# Antibody mutations at an acidic surface of the mini-circle protein

This site on the mini-circle protein from Actinomycetes poses a problem of mixed chemistry. A loop rich in aspartate and glutamate lies beside arginines and nonpolar side chains, so a binder must accommodate charges of both signs and compensate for the water it displaces. The structures and binding effects described here all come from a prediction model, and none has been tested at the bench.

Target sequence: MPDDVARTPAVPSGTSLIGLLRHLAGVELNWFLWAYAGEGDEPWDDEPAVLDGDTVPAAAAAYRDAVRRADAVVLGCDDLERPGARSLRETAPPSMRWVLVHMIEETGRHAGHADILRELYDGSVGR

Starting antibody Fv: VH: QVQLQESGGGLVQPRGSLKLSCAASGFTFSKSPMNWVRQAPGKGLEWVARIEPKFFGYATYYADSVRDRFTISRDDSQSMLYLQMNNLKTEDTGIYYCVRGNSLSPKYYWGQGTTLTVSS VL: DIQLTQSPSSLAVSAGEKVTMNCKSSQNLLNDEYEKNLLAWYRQKPGQSPKLLIYWAKKRYSGVPDRFTGSGSGTDFTLTISSVQAEDLAVYYCKQALGPWTFGGGTKLEIK

Predicted starting complex, target first:
């Protein structure tokens, strides 16, 4: 158990910020829409890194759109333990709870996604 | 059935121009990244260019050997991929393939290729 | 750019023999998010376009015979043909998809 990984801050360079935003947008669509909800026949391709002509506003807009679409899937889920349709890894389809926790770990710094997860956990307690 | 059909190849003189086309069907073209890959006679495969789908802003990527001379573009309403090639050189001679591929999906589809010959 | 080096550049074997060819990457090809090595193998028969054999380093594409096996991870990858058939006369390419696509130089397989 490498404690150093849990303590390392994620501080992307300016070039890495656009790439990170595009990557996180793809990961949102892939886990919530493609894997959990079973939407579409192929996952989104979230390779390659940022290139000339991309901008922080454009990448941020793509990320916000991905989060908005993922939120619709989350809000439609009434059982956090229900497995989704398929997996992006060589595993059984994960539950909504797993996907939500995984996305917390993946996004770390994205307050908007954390706020959505907080509301879901609070709402789950009330059923 | 996924189908990719390239067209527009031919014989062109050095410093000339040519536009290749690729008609796509059998998948959601507007969600797919698209690529051009070429192969010089008797040589290996060389990636040429890539264009992202609308979700990623139609971002484009080029091999150094073609940057500033080639322009990749797409028309999602017609499911068409294009490669505008300017200032052609003899080393651009080869078969050009339209390729659909997604690193997270096993569905890599190649067209049959269209041949470009750049010769004086 | 991620460089892929294939070896050997060519080889000749008799039908029924086992063949092993290698692809070495200048960078680790593991995508940590999805736990997949983004390395593919293609076969190109004379006069044909390339056809996918193996993806994610080790998964056989639909319709590919069991004699084709991909293995390896990180930077070192292997394609093995357990019992070569006459139809396997081709050039074999590896390709990475972690970054902008690059291909290995190819391994030409001839049947004696």
């Amino acid at each position: 158990m490498p404690d150093d990984v849990a303590r390392t801050p994620a501080v992307p360079s300016g070039t890495s910020l656009i790439g990170l935003l595009r990557h996180l947008a793809g990961v949102e669509l892939n886990w919530f829409l493609w894997a959990y909800a079973g939407e579409g026949d192929e996952p989104w391709d979230d390779e390659p890194a940022v290139l000339d002509g991309d901008t922080v506003p454009a990448a941020a807009a793509a990320y916000r759109d991905a989060v908005r679409r993922a939120d619709a899937v989350v809000l439609g889920c009434d059982d956090l333990e229900r497995p989704g349709a398929r997996s992006l890894r060589e595993t059984a389809p994960p539950s909504m709870r797993w996907v939500l926790v995984h996305m917390i770990e993946e996004t770390g710094r994205h307050a908007g996604h954390a706020d959505i997860l907080r509301e879901l956990y609070d709402g789950s307690v009330g059923r | 059935q996924v189908q990719l059909q390239e067209s527009g190849g031919g014989l062109v003189q050095p410093r000339g121009s040519l536009k290749l086309s690729c008609a796509a069907s059998g998948f959601t073209f507007s969600k797919s990244p698209m690529n051009w890959v070429r192969q010089a006679p008797g040589k290996g495969l060389e990636w040429v260019a890539r264009i992202e789908p609308k979700f990623f802003g139609y971002a484009t990527y080029y091999a150094d050997s073609v940057r500033d001379r080639f322009t990749i573009s797409r028309d999602d309403s017609q499911s068409m991929l294009y490669l505008q090639m300017n200032n052609l050189k003899t080393e651009d001679t080869g078969i050009y393939y339209c390729v659909r591929g997604n690193s997270l999906s096993p569905k890599y589809y190649w067209g049959q290729g269209t041949t470009l010959t750049v010769s004086s | 750019d991620i460089q892929l080096t294939q070896s050997p550049s060519s080889l000749a074997v008799s039908a029924g023999e086992k063949v092993t060819m290698n692809c070495k990457s200048s960078q680790n090809l593991l995508n940590d998010e999805y736990e997949k090595n983004l390395l593919a193998w293609y076969r190109q028969k004379p006069g044909q376009s390339p056809k996918l054999l193996i993806y994610w380093a080790k998964k056989r594409y639909s319709g590919v015979p069991d004699r084709f096996t991909g293995s390896g991870s990180g930077t070192d990858f292997t394609l093995t043909i357990s019992s070569v058939q006459a139809e396997d006369l081709a050039v074999y390419y590896c390709k990475q998809a972690l970054g902008p696509w690059t291909f290995g130089g190819g391994t030409k397989l001839e049947i004696k």

HC and LC mark the antibody's heavy and light chains. Numbering is sequential along each chain and follows no antibody scheme. Each design is built from, and compared with, the best one so far, called the working design.

## CDR-L1 and the heavy-chain contacts with the acidic loop

LC Y34D, in CDR-L1, is expected to reduce affinity greatly. The tyrosine hydrogen-bonds to target N30 and D46 and rests against target W31 and L88, whereas the aspartate variant cannot be placed reliably. Losing the ring and bringing a negative charge near target D46 may both contribute.

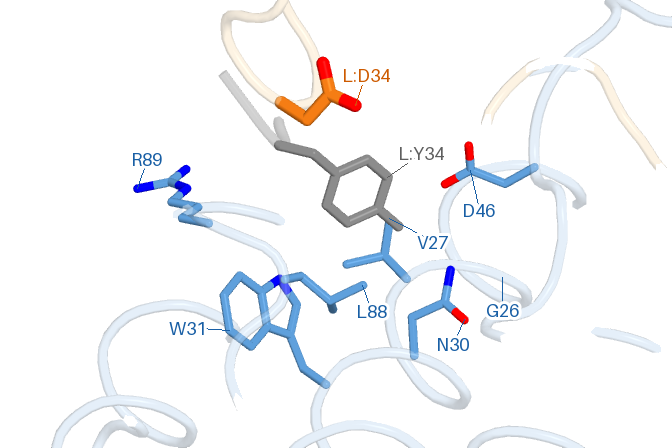
LC Y34D is overlaid on the earlier design's pose near target N30, W31, D46 and L88, with the old side chain gray, the new one orange and target residues blue. Dashes in these pictures mark polar contacts in a single prediction; the text follows the consensus of the predictions, so the two can differ.

HC S103N, in CDR-H3, is expected to leave affinity about the same. Serine hydrogen-bonds to target D45 through its backbone and side chain, while asparagine only grazes it. These bonds appear dispensable here, but with no gain the starting Fv remains the working design.

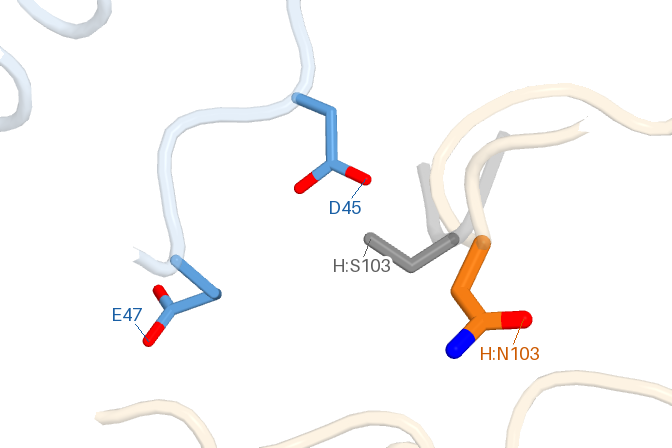
HC S103N is shown with target D45 and E47.

Little change in affinity is expected from LC E35D, which is also set aside. The shorter CDR-L1 side chain still lies against target R89 but loses its salt bridge, suggesting that this ion pair adds little.

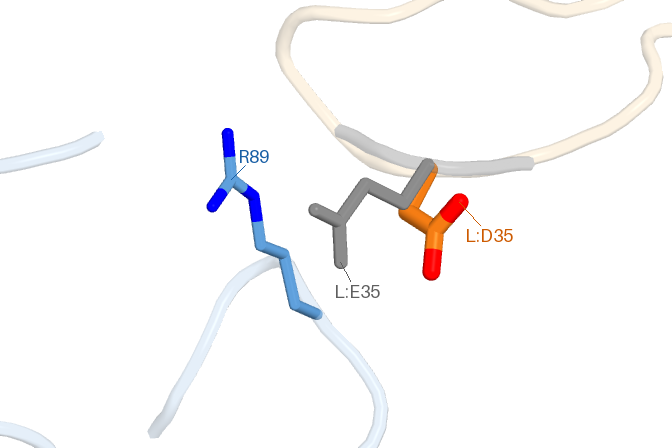
LC E35D is shown beside target R89.

In the same loop, LC E33L is expected to reduce affinity sharply. Glutamate contacts target V27, hydrogen-bonds to target W31 and H102, and bonds to target R89 through its backbone. Leucine yields no dependable complex. The carboxylate's hydrogen bonds probably outweigh any repulsion from nearby target E106.

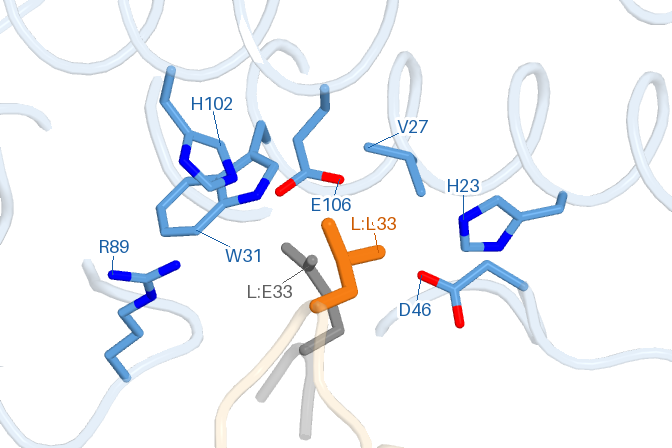
LC E33L appears among target V27, W31, R89, H102 and E106.

HC P33T, in CDR-H1, is expected to be roughly neutral for affinity and is not kept. Proline sits against target D45, which threonine hardly reaches. Changes elsewhere may offset one another: HC R100 gains a salt bridge to target D41, for example, while LC Y34 loses its hydrogen bond to target D46.

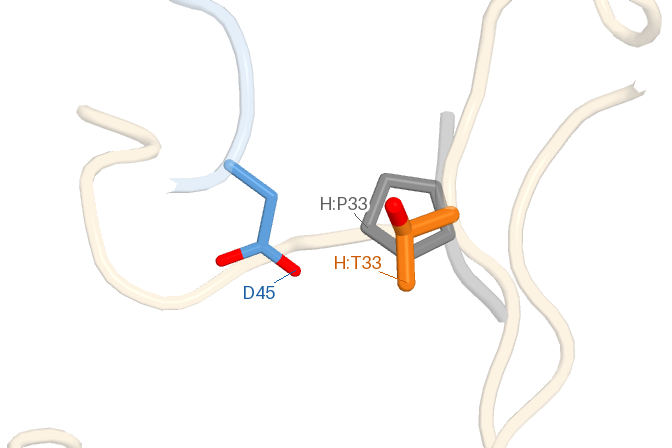
HC P33T is shown next to target D45.

## CDR-H2, CDR-H3 and the light-chain loops

HC E52D, in CDR-H2, is expected to enhance affinity. Glutamate only brushes target P48, whereas aspartate forms a salt bridge with target R22. The shorter side chain seems to position the same charge better, even though HC R50 now also lies near that arginine. This becomes the working design.

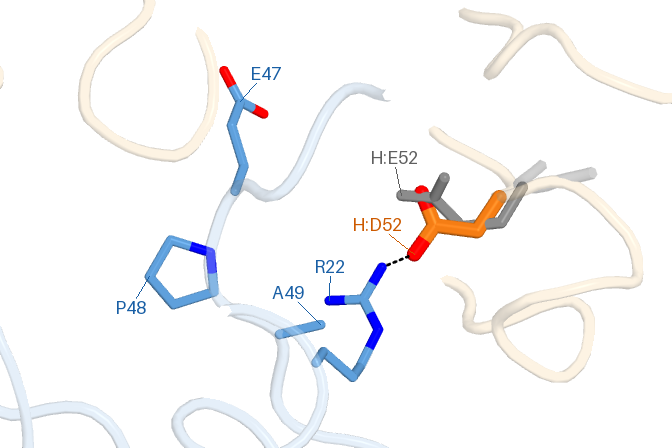
HC E52D is shown with target R22, E47, P48 and A49.

A large reduction in affinity is expected for LC Y34K. No credible binding arrangement replaces the tyrosine's contacts with target N30, D46 and L88. Lysine could in principle pair with target D46, yet it fares like aspartate, which points to a need for tyrosine's shape and hydrogen bonding.

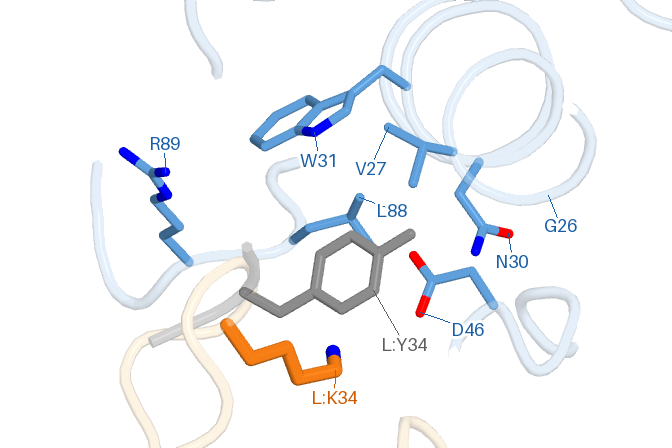
LC Y34K appears near target N30, W31, D46 and L88.

Together, HC S105K + LC A97L are expected to reduce affinity greatly. In CDR-H3, lysine lies along target E42 and P43 without serine's hydrogen bond to E42. In CDR-L3, leucine makes as little contact with target E47 as alanine does. Hydrogen bonds from the HC S103 backbone to target D45 and from LC K36 to target L88 also disappear. The cost cannot be assigned to either mutation alone.

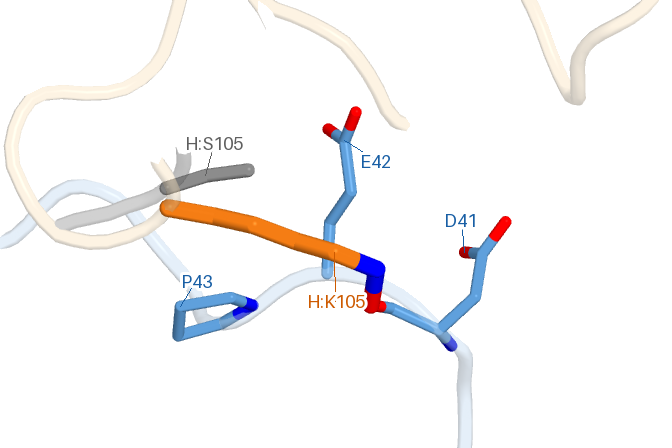
HC S105K is shown with target D41, E42 and P43.

HC R50A, in CDR-H2, is expected to reduce affinity. Alanine removes the positive charge near target R22, but it gives up salt bridges to target D45 and E47 and makes no lasting contact. In this setting, attraction to the acidic loop apparently outweighs the repulsion.

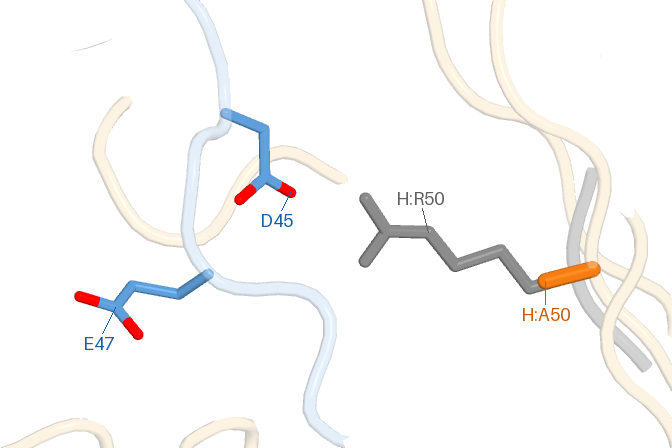
HC R50A is shown beside target D45 and E47.

The CDR-L1 pair LC E35K + LC K36F is expected to reduce affinity substantially. The new lysine stays against target R89, replacing a salt bridge with a like charge. Phenylalanine lies across target L88, R89 and E90 but loses the hydrogen bond to the L88 backbone. Since LC E35D loses the salt bridge without evident cost, charge reversal or the missing hydrogen bond is a likelier cause, though the two are not separated.

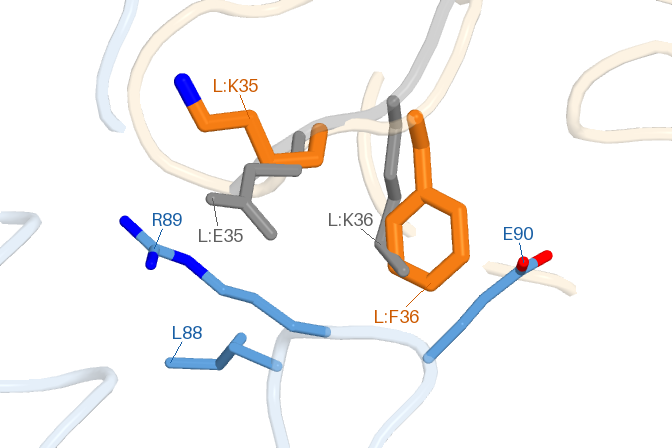
LC E35K + LC K36F are shown with target L88, R89 and E90.

HC P53F + HC G101T is expected to enhance affinity. In CDR-H2, proline has no persistent target contact, while phenylalanine settles against target W44 and HC K31 loses its contact there. In CDR-H3, threonine gives up glycine's marginal contact with target D45, and HC K107 gains a salt bridge to target D41. Aromatic packing is a plausible explanation, but neither mutation is tested alone. Both join HC E52D in the working design.

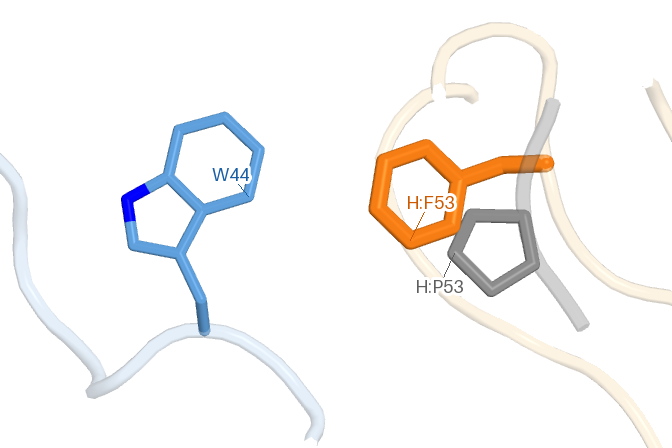
HC P53F is shown next to target W44.

With HC N102G, in CDR-H3, affinity is expected to be much reduced. Asparagine hydrogen-bonds to the backbone of target P43 and leans on target D45, whereas glycine retains only a trace of the latter contact. The HC K107 salt bridge to target D41 and an LC W101 hydrogen bond to target E47 also go, suggesting that asparagine helps organize the surrounding interface.

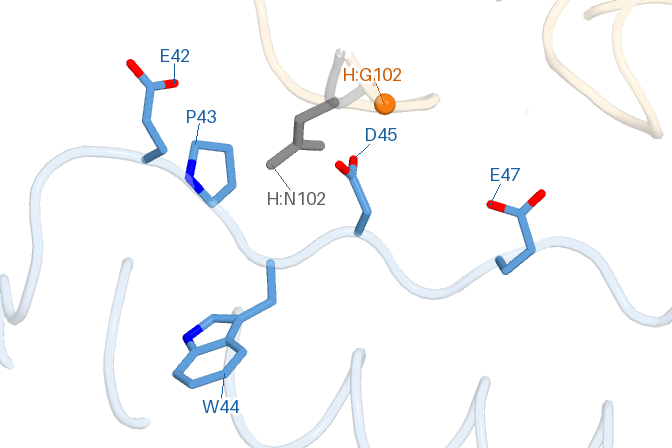
HC N102G appears with target E42, P43, W44, D45 and E47.

## CDR-H2 and CDR-L1 along the target helices

HC F56V + LC L30Y is expected to reduce affinity. Valine exchanges the phenyl ring's packing against target R22 and A62 for a backbone hydrogen bond to R22. LC position 30 has no consistent target contact with either side chain. Lost packing is the simpler explanation, although an indirect effect on CDR-L1 remains possible.

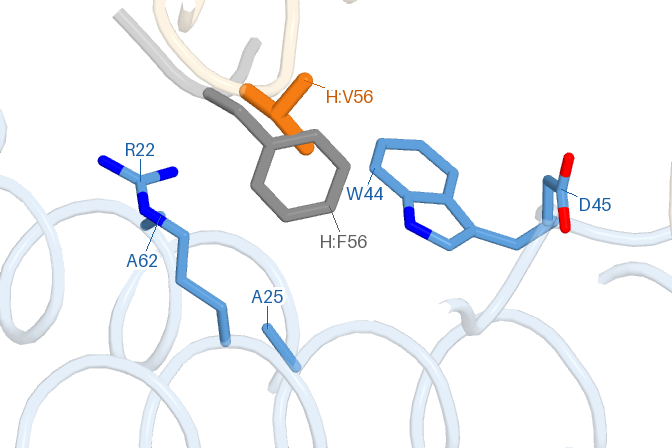
HC F56V is shown near target R22, A25 and A62.

HC G57S, in CDR-H2, is expected to enhance affinity and enters the working design. Glycine has no regular target contact, serine only skims target A58, and HC R50 loses its salt bridge to target D45. These contacts do not explain the gain, though serine might restrict the loop's flexibility.

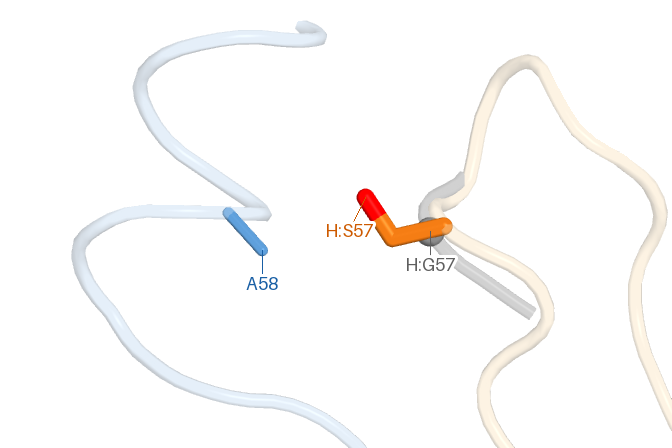
HC G57S is shown beside target A58.

Combining HC F56Y + LC Y34D is expected to reduce affinity severely. The original CDR-H2 ring contacts target R22 and A62, and the CDR-L1 ring contacts target N30, D46 and L88, but the variant's placement is uncertain. LC Y34D alone has a similar effect on the starting Fv, so little can be inferred about HC F56Y.

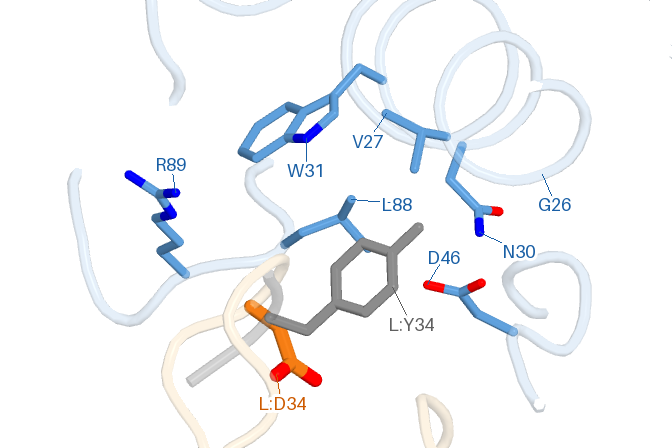
LC Y34D is shown among target N30, W31, D46 and L88.

LC Y34L is expected to reduce affinity by a wide margin. Tyrosine hydrogen-bonds to target N30 and fits against target D46 and L88, while leucine gives no trustworthy structure of the complex. Alongside the aspartate and lysine results, this suggests that neither hydrophobicity nor charge substitutes for a flat ring with a hydroxyl group.

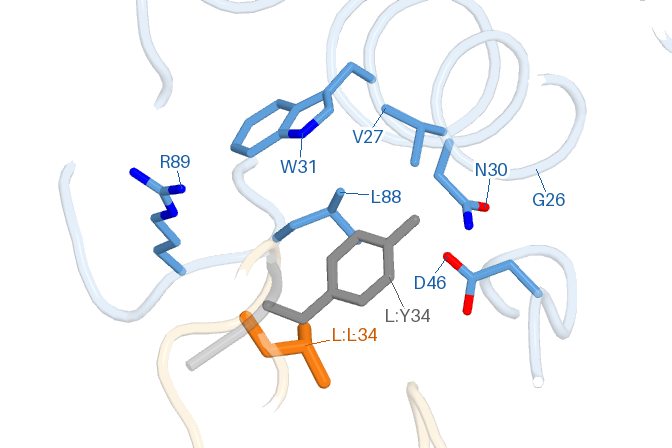
LC Y34L appears with target N30, W31, D46 and L88.

## The whole interface

The best design carries HC E52D + HC P53F + HC G57S + HC G101T, a combination expected to enhance affinity greatly over the starting Fv.

Final sequence: VH: QVQLQESGGGLVQPRGSLKLSCAASGFTFSKSPMNWVRQAPGKGLEWVARIDFKFFSYATYYADSVRDRFTISRDDSQSMLYLQMNNLKTEDTGIYYCVRTNSLSPKYYWGQGTTLTVSS VL: DIQLTQSPSSLAVSAGEKVTMNCKSSQNLLNDEYEKNLLAWYRQKPGQSPKLLIYWAKKRYSGVPDRFTGSGSGTDFTLTISSVQAEDLAVYYCKQALGPWTFGGGTKLEIK

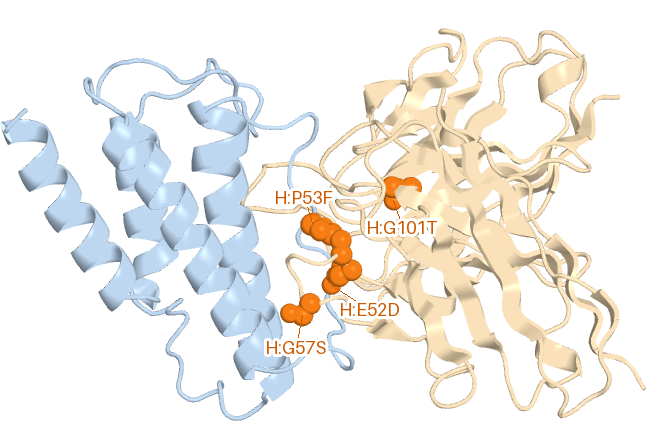
The final complex shows the target in pale blue, the binder in pale orange and the side chains that differ from the start as orange spheres.

In CDR-H2, the predictions favor a short acidic side chain at HC 52 facing target R22, arginine at HC 50 beside the acidic loop, and serine over glycine at HC 57. Phenylalanines at HC 53, against target W44, and HC 56, against target R22 and A62, also appear suitable, although support for them and for HC T101 comes only from paired mutations.

Elsewhere, the predictions favor preserving specific hydrogen bonds: LC E33 to target W31 and H102, LC Y34 to target N30, and HC N102 to the backbone of target P43. HC 33, HC 103 and LC 35 tolerate the modest single substitutions tried. The modelled results argue against trading hydrogen-bonding groups for nonpolar bulk, stripping the side chains from HC 50 or HC 102, and adding lysine simply because the target is acidic.